# Fitting a minibinder to a DUF3906 family protein

The site on this target, a DUF3906 family protein, mixes nonpolar side chains with glutamates across a helix and a neighboring strand. That poses a chemical problem: a binder must shield the nonpolar surface from water without burying charges that have no partner.

Target sequence: MKFYKVTSEGIWTTIKVIAANSEYEAIGYFVMENQKEGNELEEISVQTMEPNEKIEWECIGFPVYKTVEEIYKKKESKSIPCIVVGLLEN

Starting minibinder, 90 residues: GNNVDEKELKEILEDYAEYVGVYPDKKNLKIRIIAKDDADIEEVKEKIRDYLKLNADEFVILSKKESDDDDGPKIAFYWNGKELKEIKIN

Here is the predicted structure of the unmutated complex.
Amino acid sequence: MKFYKVTSEGIWTTIKVIAANSEYEAIGYFVMENQKEGNELEEISVQTMEPNEKIEWECIGFPVYKTVEEIYKKKESKSIPCIVVGLLEN
Amino acid sequence: GNNVDEKELKEILEDYAEYVGVYPDKKNLKIRIIAKDDADIEEVKEKIRDYLKLNADEFVILSKKESDDDDGPKIAFYWNGKELKEIKIN
């Protein structure tokens, strides 16, 4: 299992970190989930993420970071594939 | 209708797909297929639809088939129950 950052260009950029057993599984899951939401997908790119890669989780006067792995471990369901976290690009 | 056997679908698609995964989710089926390089995607779609016997099911087919690339999947075909949509992968 690895973490994949899947990015889609469209009306707006959609970015999701997905836990999956392969790049193919991550992309297929990403497509299925985003198409159900009615999001038009134009182009997709995929990058493998390290488990210790940090994501800004919240800012309470200062930024609080969590690793991709920490966020995944806190999920109640750890099915594979799954969306670990969704991000929007500014 | 939701009588899908992953082993049967794998057998039906043996000559066309490297991978077949079936993930039931609530009221819907999630089917992900990785097509072989030389597979006819319309034929794959038809075999899946004939097997499912339901036009409302959604699935995604991932293909490496792009004339000049040999890295990972290059195109996704998403069936929304009505039409097949094409999404490029970079």

All structures and binding effects described here were predicted by computer, and none was measured in a laboratory. Each variant was made from, and compared with, the best design so far, called the incumbent. Mutations always refer to the binder. The starting design could not be placed reliably on the target, so it offered no contacts to reason from.

## 1. E58A+V60K

E58A+V60K made binding less likely, by the model. The pair removed a negative charge from a loop and put a positive one on the third strand. Losing valine, which suits strands, may have mattered, but the mutations were not separated and neither design had a dependable pose.

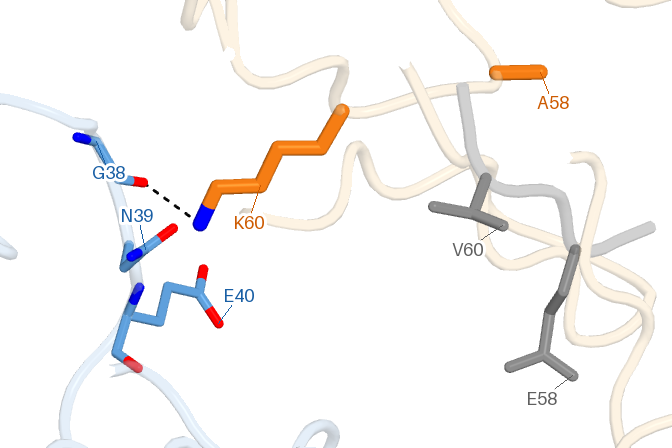
E58A+V60K near target G38, N39 and E40, with the binders overlaid, old side chains gray, new ones orange and target residues blue. Dashes in these pictures mark polar contacts in a single prediction; only those that persist from model to model count as bonds in the text.

## 2. Y78P+I87E

The model also judged Y78P+I87E less likely to bind than the start. Proline removed a backbone hydrogen-bond donor from the fourth strand, while glutamate put a charge at a nonpolar position on the fifth. Either could have unsettled the sheet, though there were no trustworthy contacts to examine.

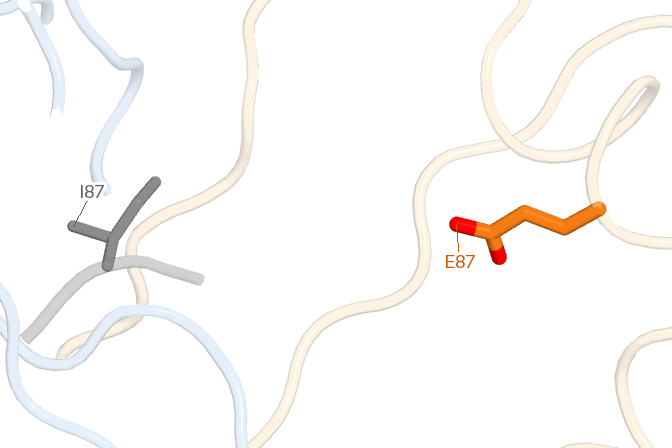
I87E in the overlaid binders, with no target residue near enough to draw.

## 3. K88R

K88R left the predicted chance of binding about the same, and the start remained the incumbent. The exchange preserved a long, positive side chain on the fifth strand, a plausible reason for the lack of effect. The pose stayed uncertain.

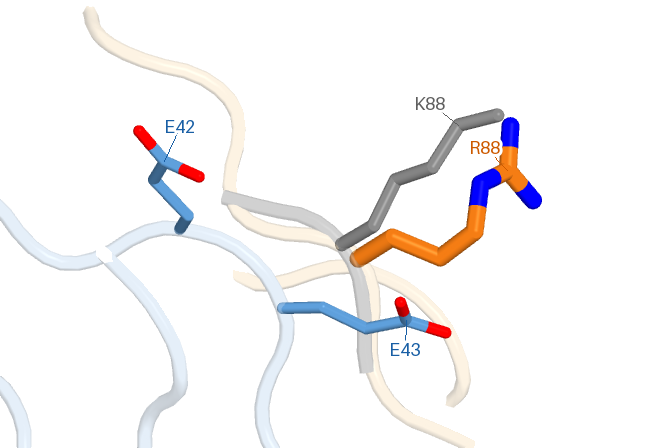
K88R beside target E42 and E43.

## 4. K30I+L62N

With K30I+L62N, binding was predicted to be less likely. The second strand traded a charge for a branched hydrocarbon, and the third traded leucine for a polar amide. Without a settled pose, contacts could not account for the decline.

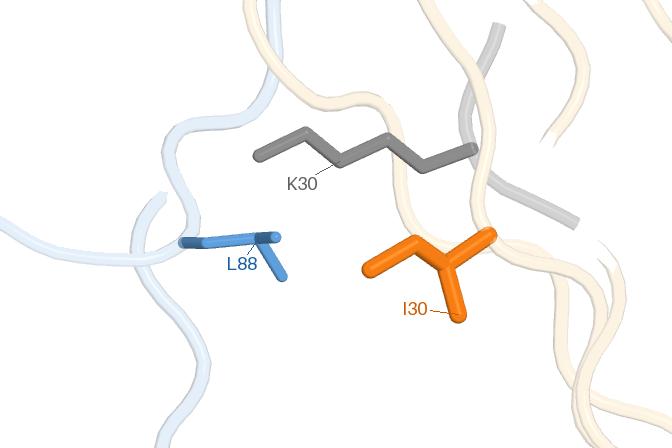
K30I in the overlaid binders, near target L88.

## 5. P73L+I87W

P73L+I87W was less likely to bind, according to the model. Leucine released a loop from proline's constraint, and tryptophan added a broad ring system to the fifth strand. The extra nonpolar bulk brought no well-defined interface.

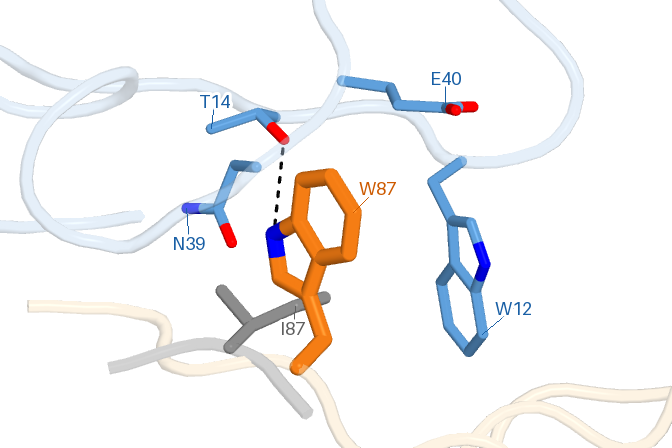
I87W in the overlaid binders, among target W12, T14, N39 and E40.

## 6. K64Y+I89L

The modelled likelihood of binding fell with K64Y+I89L. An aromatic ring replaced a charge on the third strand, and a side-chain branch moved outward on the fifth. The binder's placement remained too uncertain to suggest a cause.

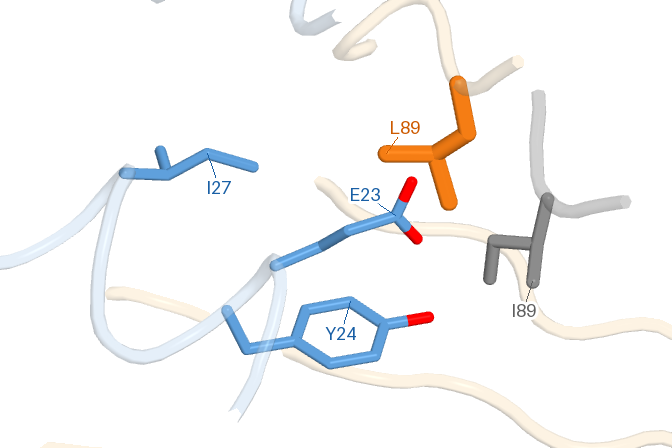
I89L in the overlaid binders, near target E23, Y24 and I27.

## 7. P73S

P73S was about as likely to bind as the incumbent, by the model, and was not kept. The small, polar serine made no consistent contact with the target from its loop, and the proline had no established interface role to lose.

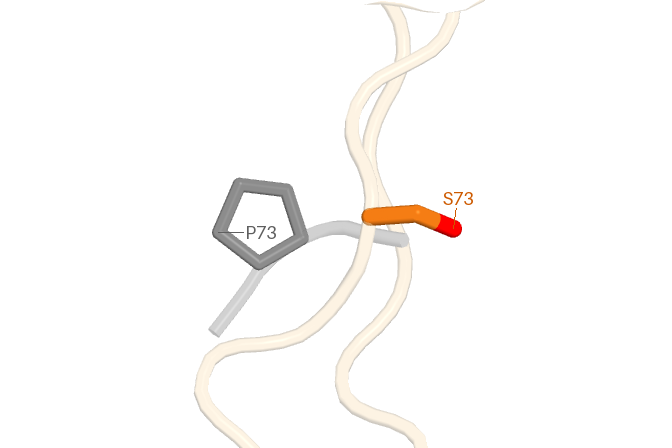
P73S in the overlaid binders, with no target residue within drawing range.

## 8. P73Y

P73Y lowered the predicted chance of binding. Serine had been tolerated in this loop, so tyrosine's bulk seemed a likelier cause than the loss of proline alone. No reliable pose was available to check that inference.

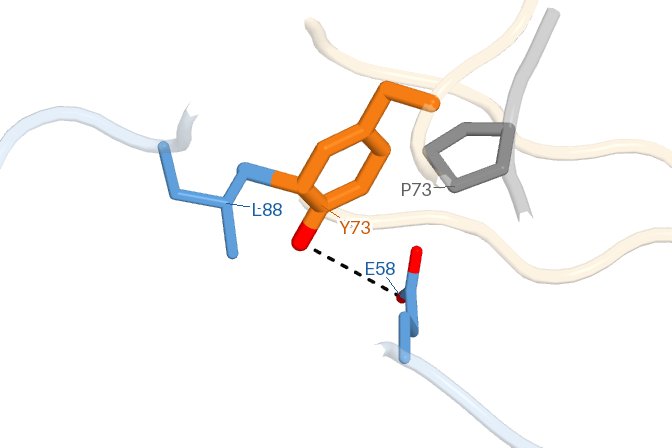
P73Y in the overlaid binders, near target E58 and L88.

## 9. I89L

On its own, I89L was less likely to bind in the model, so it may also have contributed to the decline in variant 6. Isoleucine branches next to the backbone and favors strands more than leucine does. That offered a possible explanation where the uncertain pose offered none.

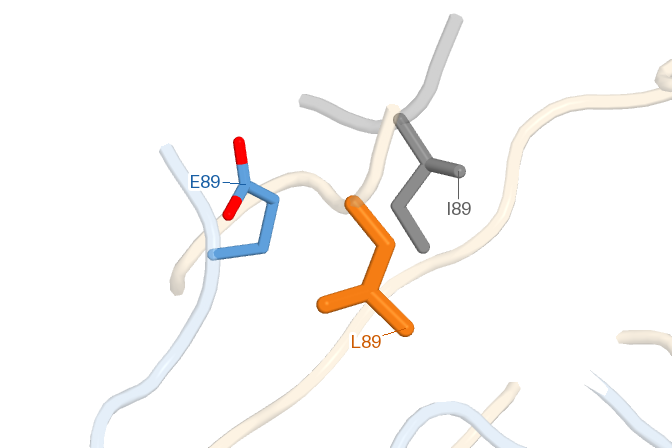
I89L in the overlaid binders, beside target E89.

## 10. I89Y

The model rated I89Y less likely to bind as well, again without a clear pose. Neither an isomer nor a larger aromatic residue had matched isoleucine here, consistent with a preference for its shape. The start was still the incumbent.

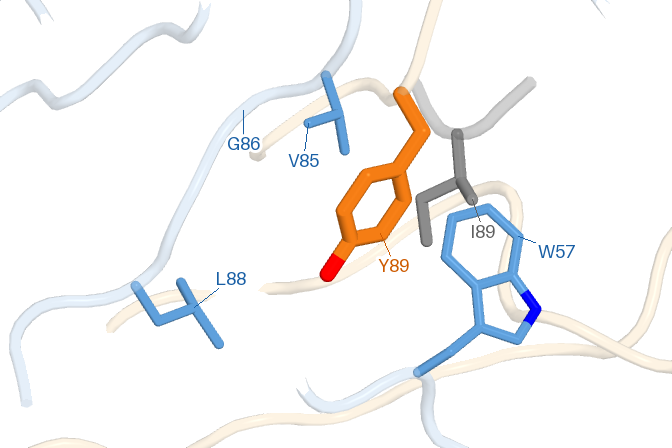
I89Y in the overlaid binders, among target W57, V85, G86 and L88.

## 11. F59A

F59A made the design far more likely to bind, by the model, and it became the incumbent. The binder now took a defined pose, in which A59 on the third strand only grazed target M32. So slight a contact suggested that the benefit came from removing phenylalanine, whose ring may have obstructed the target helix or distorted the binder's own packing.

Elsewhere, binder L62 and P73 rested against target Y24, while binder I87 and I89 reached nonpolar side chains on both the target's helix and its strand.

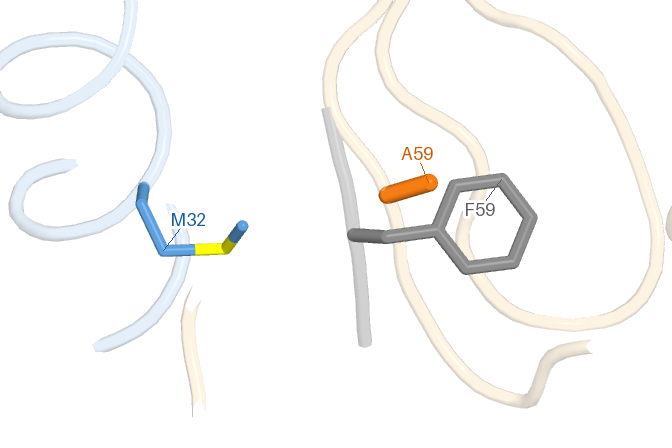
F59A beside target M32.

## 12. D71M+I89M

Adding D71M+I89M to the new incumbent made predicted binding far less likely. Binder D71, in a loop, had only brushed target Y24, whereas I89 had nestled against target I27 and I44. With the methionines, the pose became uncertain. A flexible chain may have filled the space at 89 poorly, although D71M could have shared the blame.

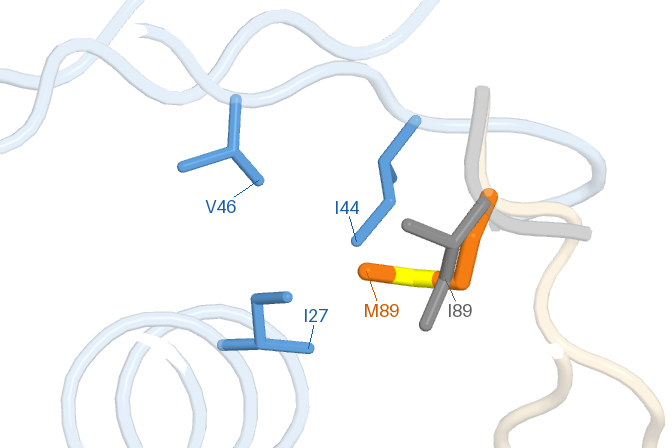
I89M overlaid on the earlier pose, with target I27, I44 and V46.

## 13. L62V+P73S

L62V+P73S was much less likely to bind, the model indicated. Binder L62 had leaned on target Y24, and P73 had lain against target E23, Y24 and I27. Valine shortened the reach of one, serine removed the nonpolar ring of the other, and no dependable pose remained. The earlier tolerance of P73S came from a design without a defined interface, so it did not clear serine here.

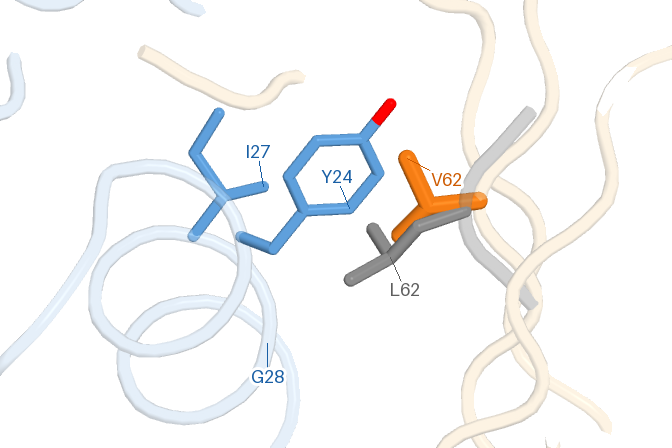
L62V overlaid on the earlier pose, with target Y24, I27 and G28.

## 14. L62V+I87K

The computed chance of binding dropped sharply with L62V+I87K. Besides shortening the residue next to target Y24, this variant put a charge where I87 had fitted against target V31, L41 and I44. Burying lysine among hydrocarbons is costly and could explain the loss of a clear pose, but neither mutation was tested alone.

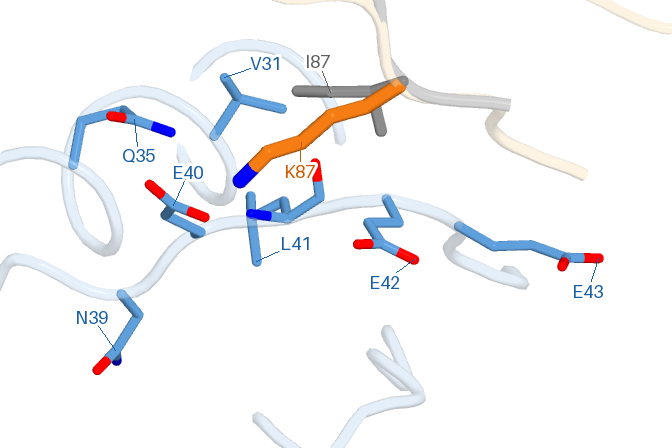
I87K overlaid on the earlier pose, with target residues including V31, Q35 and L41.

## 15. A59Y+I87L

By the model, A59Y+I87L was far less likely to bind. Tyrosine restored an aromatic ring where alanine had just reached target M32, and leucine reshaped the side chain that had met target V31, L41 and I44. The binder could no longer be placed reliably. Renewed crowding at 59 would fit variant 11, though I87L may also have contributed.

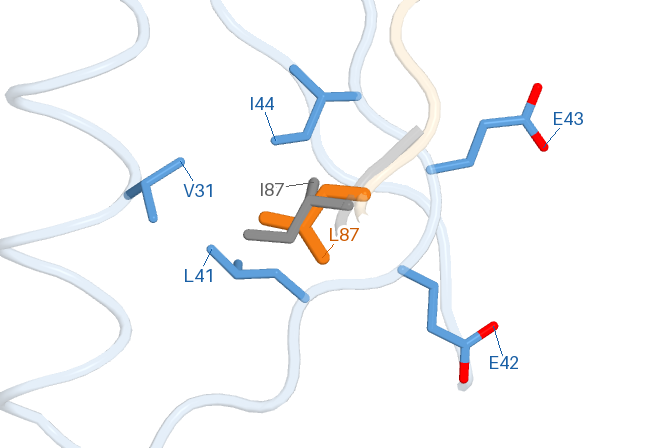
I87L among target V31, L41, E42, E43 and I44.

## 16. P73V

P73V alone left the design much less likely to bind in the prediction. Proline's fit against target E23, Y24 and I27 gave way to an uncertain pose. Because valine is also nonpolar and similar in size, the result suggested that this interface depended on proline's ring shape or its restraint of the loop.

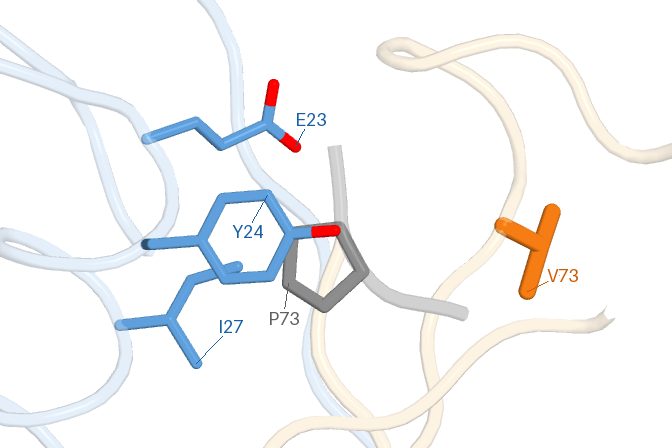
P73V overlaid on the earlier pose, with target E23, Y24 and I27.

## 17. K30R+R32D

K30R+R32D was far more likely to bind, by the model, and both second-strand mutations joined F59A in the incumbent. Binder K30 had only skimmed target E25 and G28, whereas R30 lay against target Y24 and E25. Binder position 32 touched target Y24 both before and after, and binder V60 gained contact with target G28.

Arginine's flat, positive end suits a patch with an aromatic ring and an acid, although no salt bridge to the target was seen there. Aspartate may have made room for it or helped orient it, since residues two apart on a strand face the same way. The credit belonged to the pair.

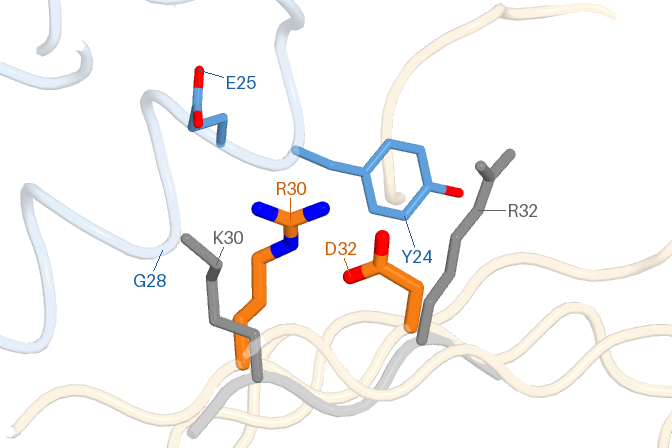
K30R+R32D beside target Y24, E25 and G28.

## 18. E86D+I89T

Predicted binding became far less likely with E86D+I89T. On the fifth strand, E86 had lightly touched target L41 and E42, but the shorter aspartate held no lasting contact. Threonine at 89 lost target I44 and only grazed target I27. The salt bridge from binder K85 to target E40 also disappeared, as did the contact of binder I87 with target E43. Threonine branches like isoleucine but is smaller and polar, so it may have anchored the strand poorly, though its effect was not separated from that of E86D.

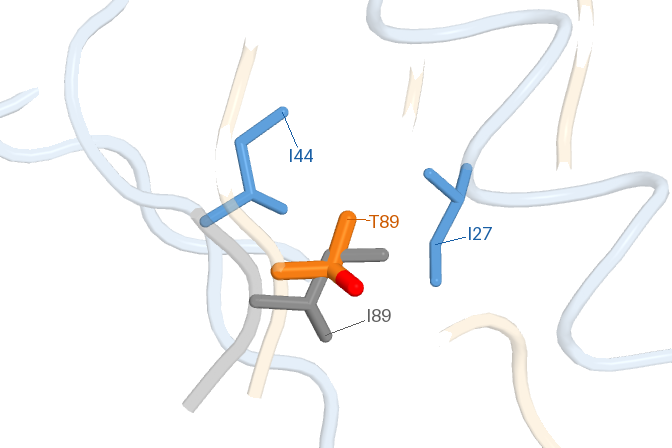
I89T beside target I27 and I44.

## 19. N28K+L62Q

The model found N28K+L62Q much less likely to bind, and the incumbent stood. Binder N28, on the second strand, had rested on target M32, and binder L62 on target Y24 and I27. The variant adopted a different pose, with a backbone hydrogen bond between its K28 and target N90, and with Q62 brushing target E58, I60 and L88. Added charge and polarity may together have spoiled the fit to the helix.

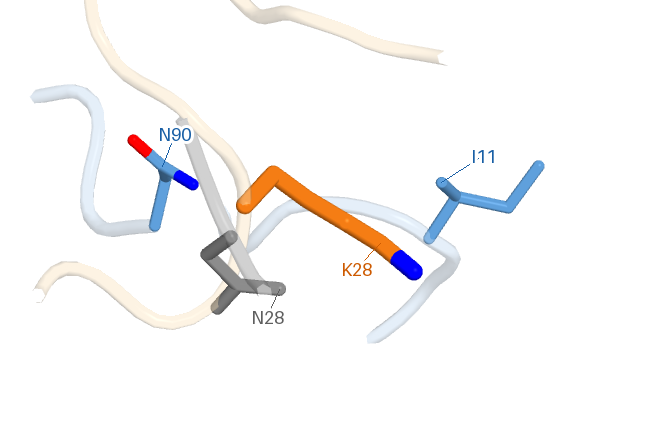
N28K in the overlaid binders, near target I11 and N90.

## The best design and what the target wants

The best design was variant 17, carrying K30R+R32D+F59A. By the model it was far more likely to bind than the start, and its interface was predicted with confidence.

Final sequence: GNNVDEKELKEILEDYAEYVGVYPDKKNLRIDIIAKDDADIEEVKEKIRDYLKLNADEAVILSKKESDDDDGPKIAFYWNGKELKEIKIN

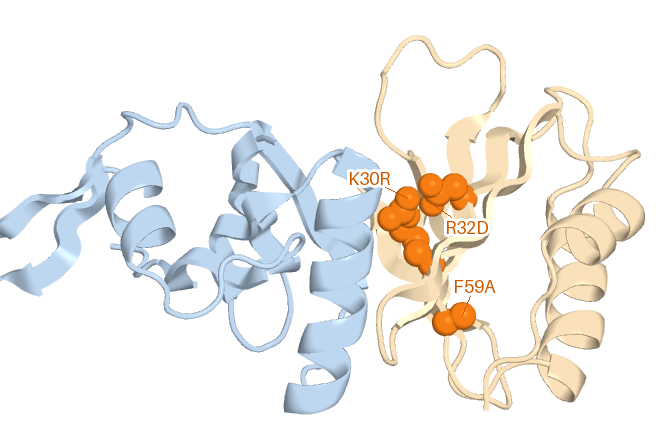
The whole final complex, with the target pale blue, the binder pale orange and the side chains of K30R+R32D+F59A as orange spheres.

Along the target helix, the predictions favor a close, largely nonpolar fit. Binder L62 and P73 covered target Y24 and I27, and binder V60 sat over target G28, V31 and M32, where glycine's lack of a side chain allows a close approach. Binder N28, E58 and Y78 gathered around target M32, with the tyrosine also reaching target V31 and Q35. The favored binder has a small residue at 59, proline at 73, and arginine at 30 paired with aspartate at 32.

Along the target strand, the predictions favor backbone pairing flanked by isoleucines. Binder K88 formed backbone hydrogen bonds with target E42 and I44, and binder N90 did so with target I44. Binder I87 and I89 spanned the nonpolar surface between strand and helix, while binder K85 supplied a positive partner for target E40.

The predictions argue against aromatic bulk at binder position 59 and against replacing P73 in the defined interface. With less certainty, because those mutations mostly came in pairs, they also disfavor shortening, reshaping or adding polarity to L62, I87 and I89. At this site, the model favors side chains of the proper shape over those that are merely hydrophobic.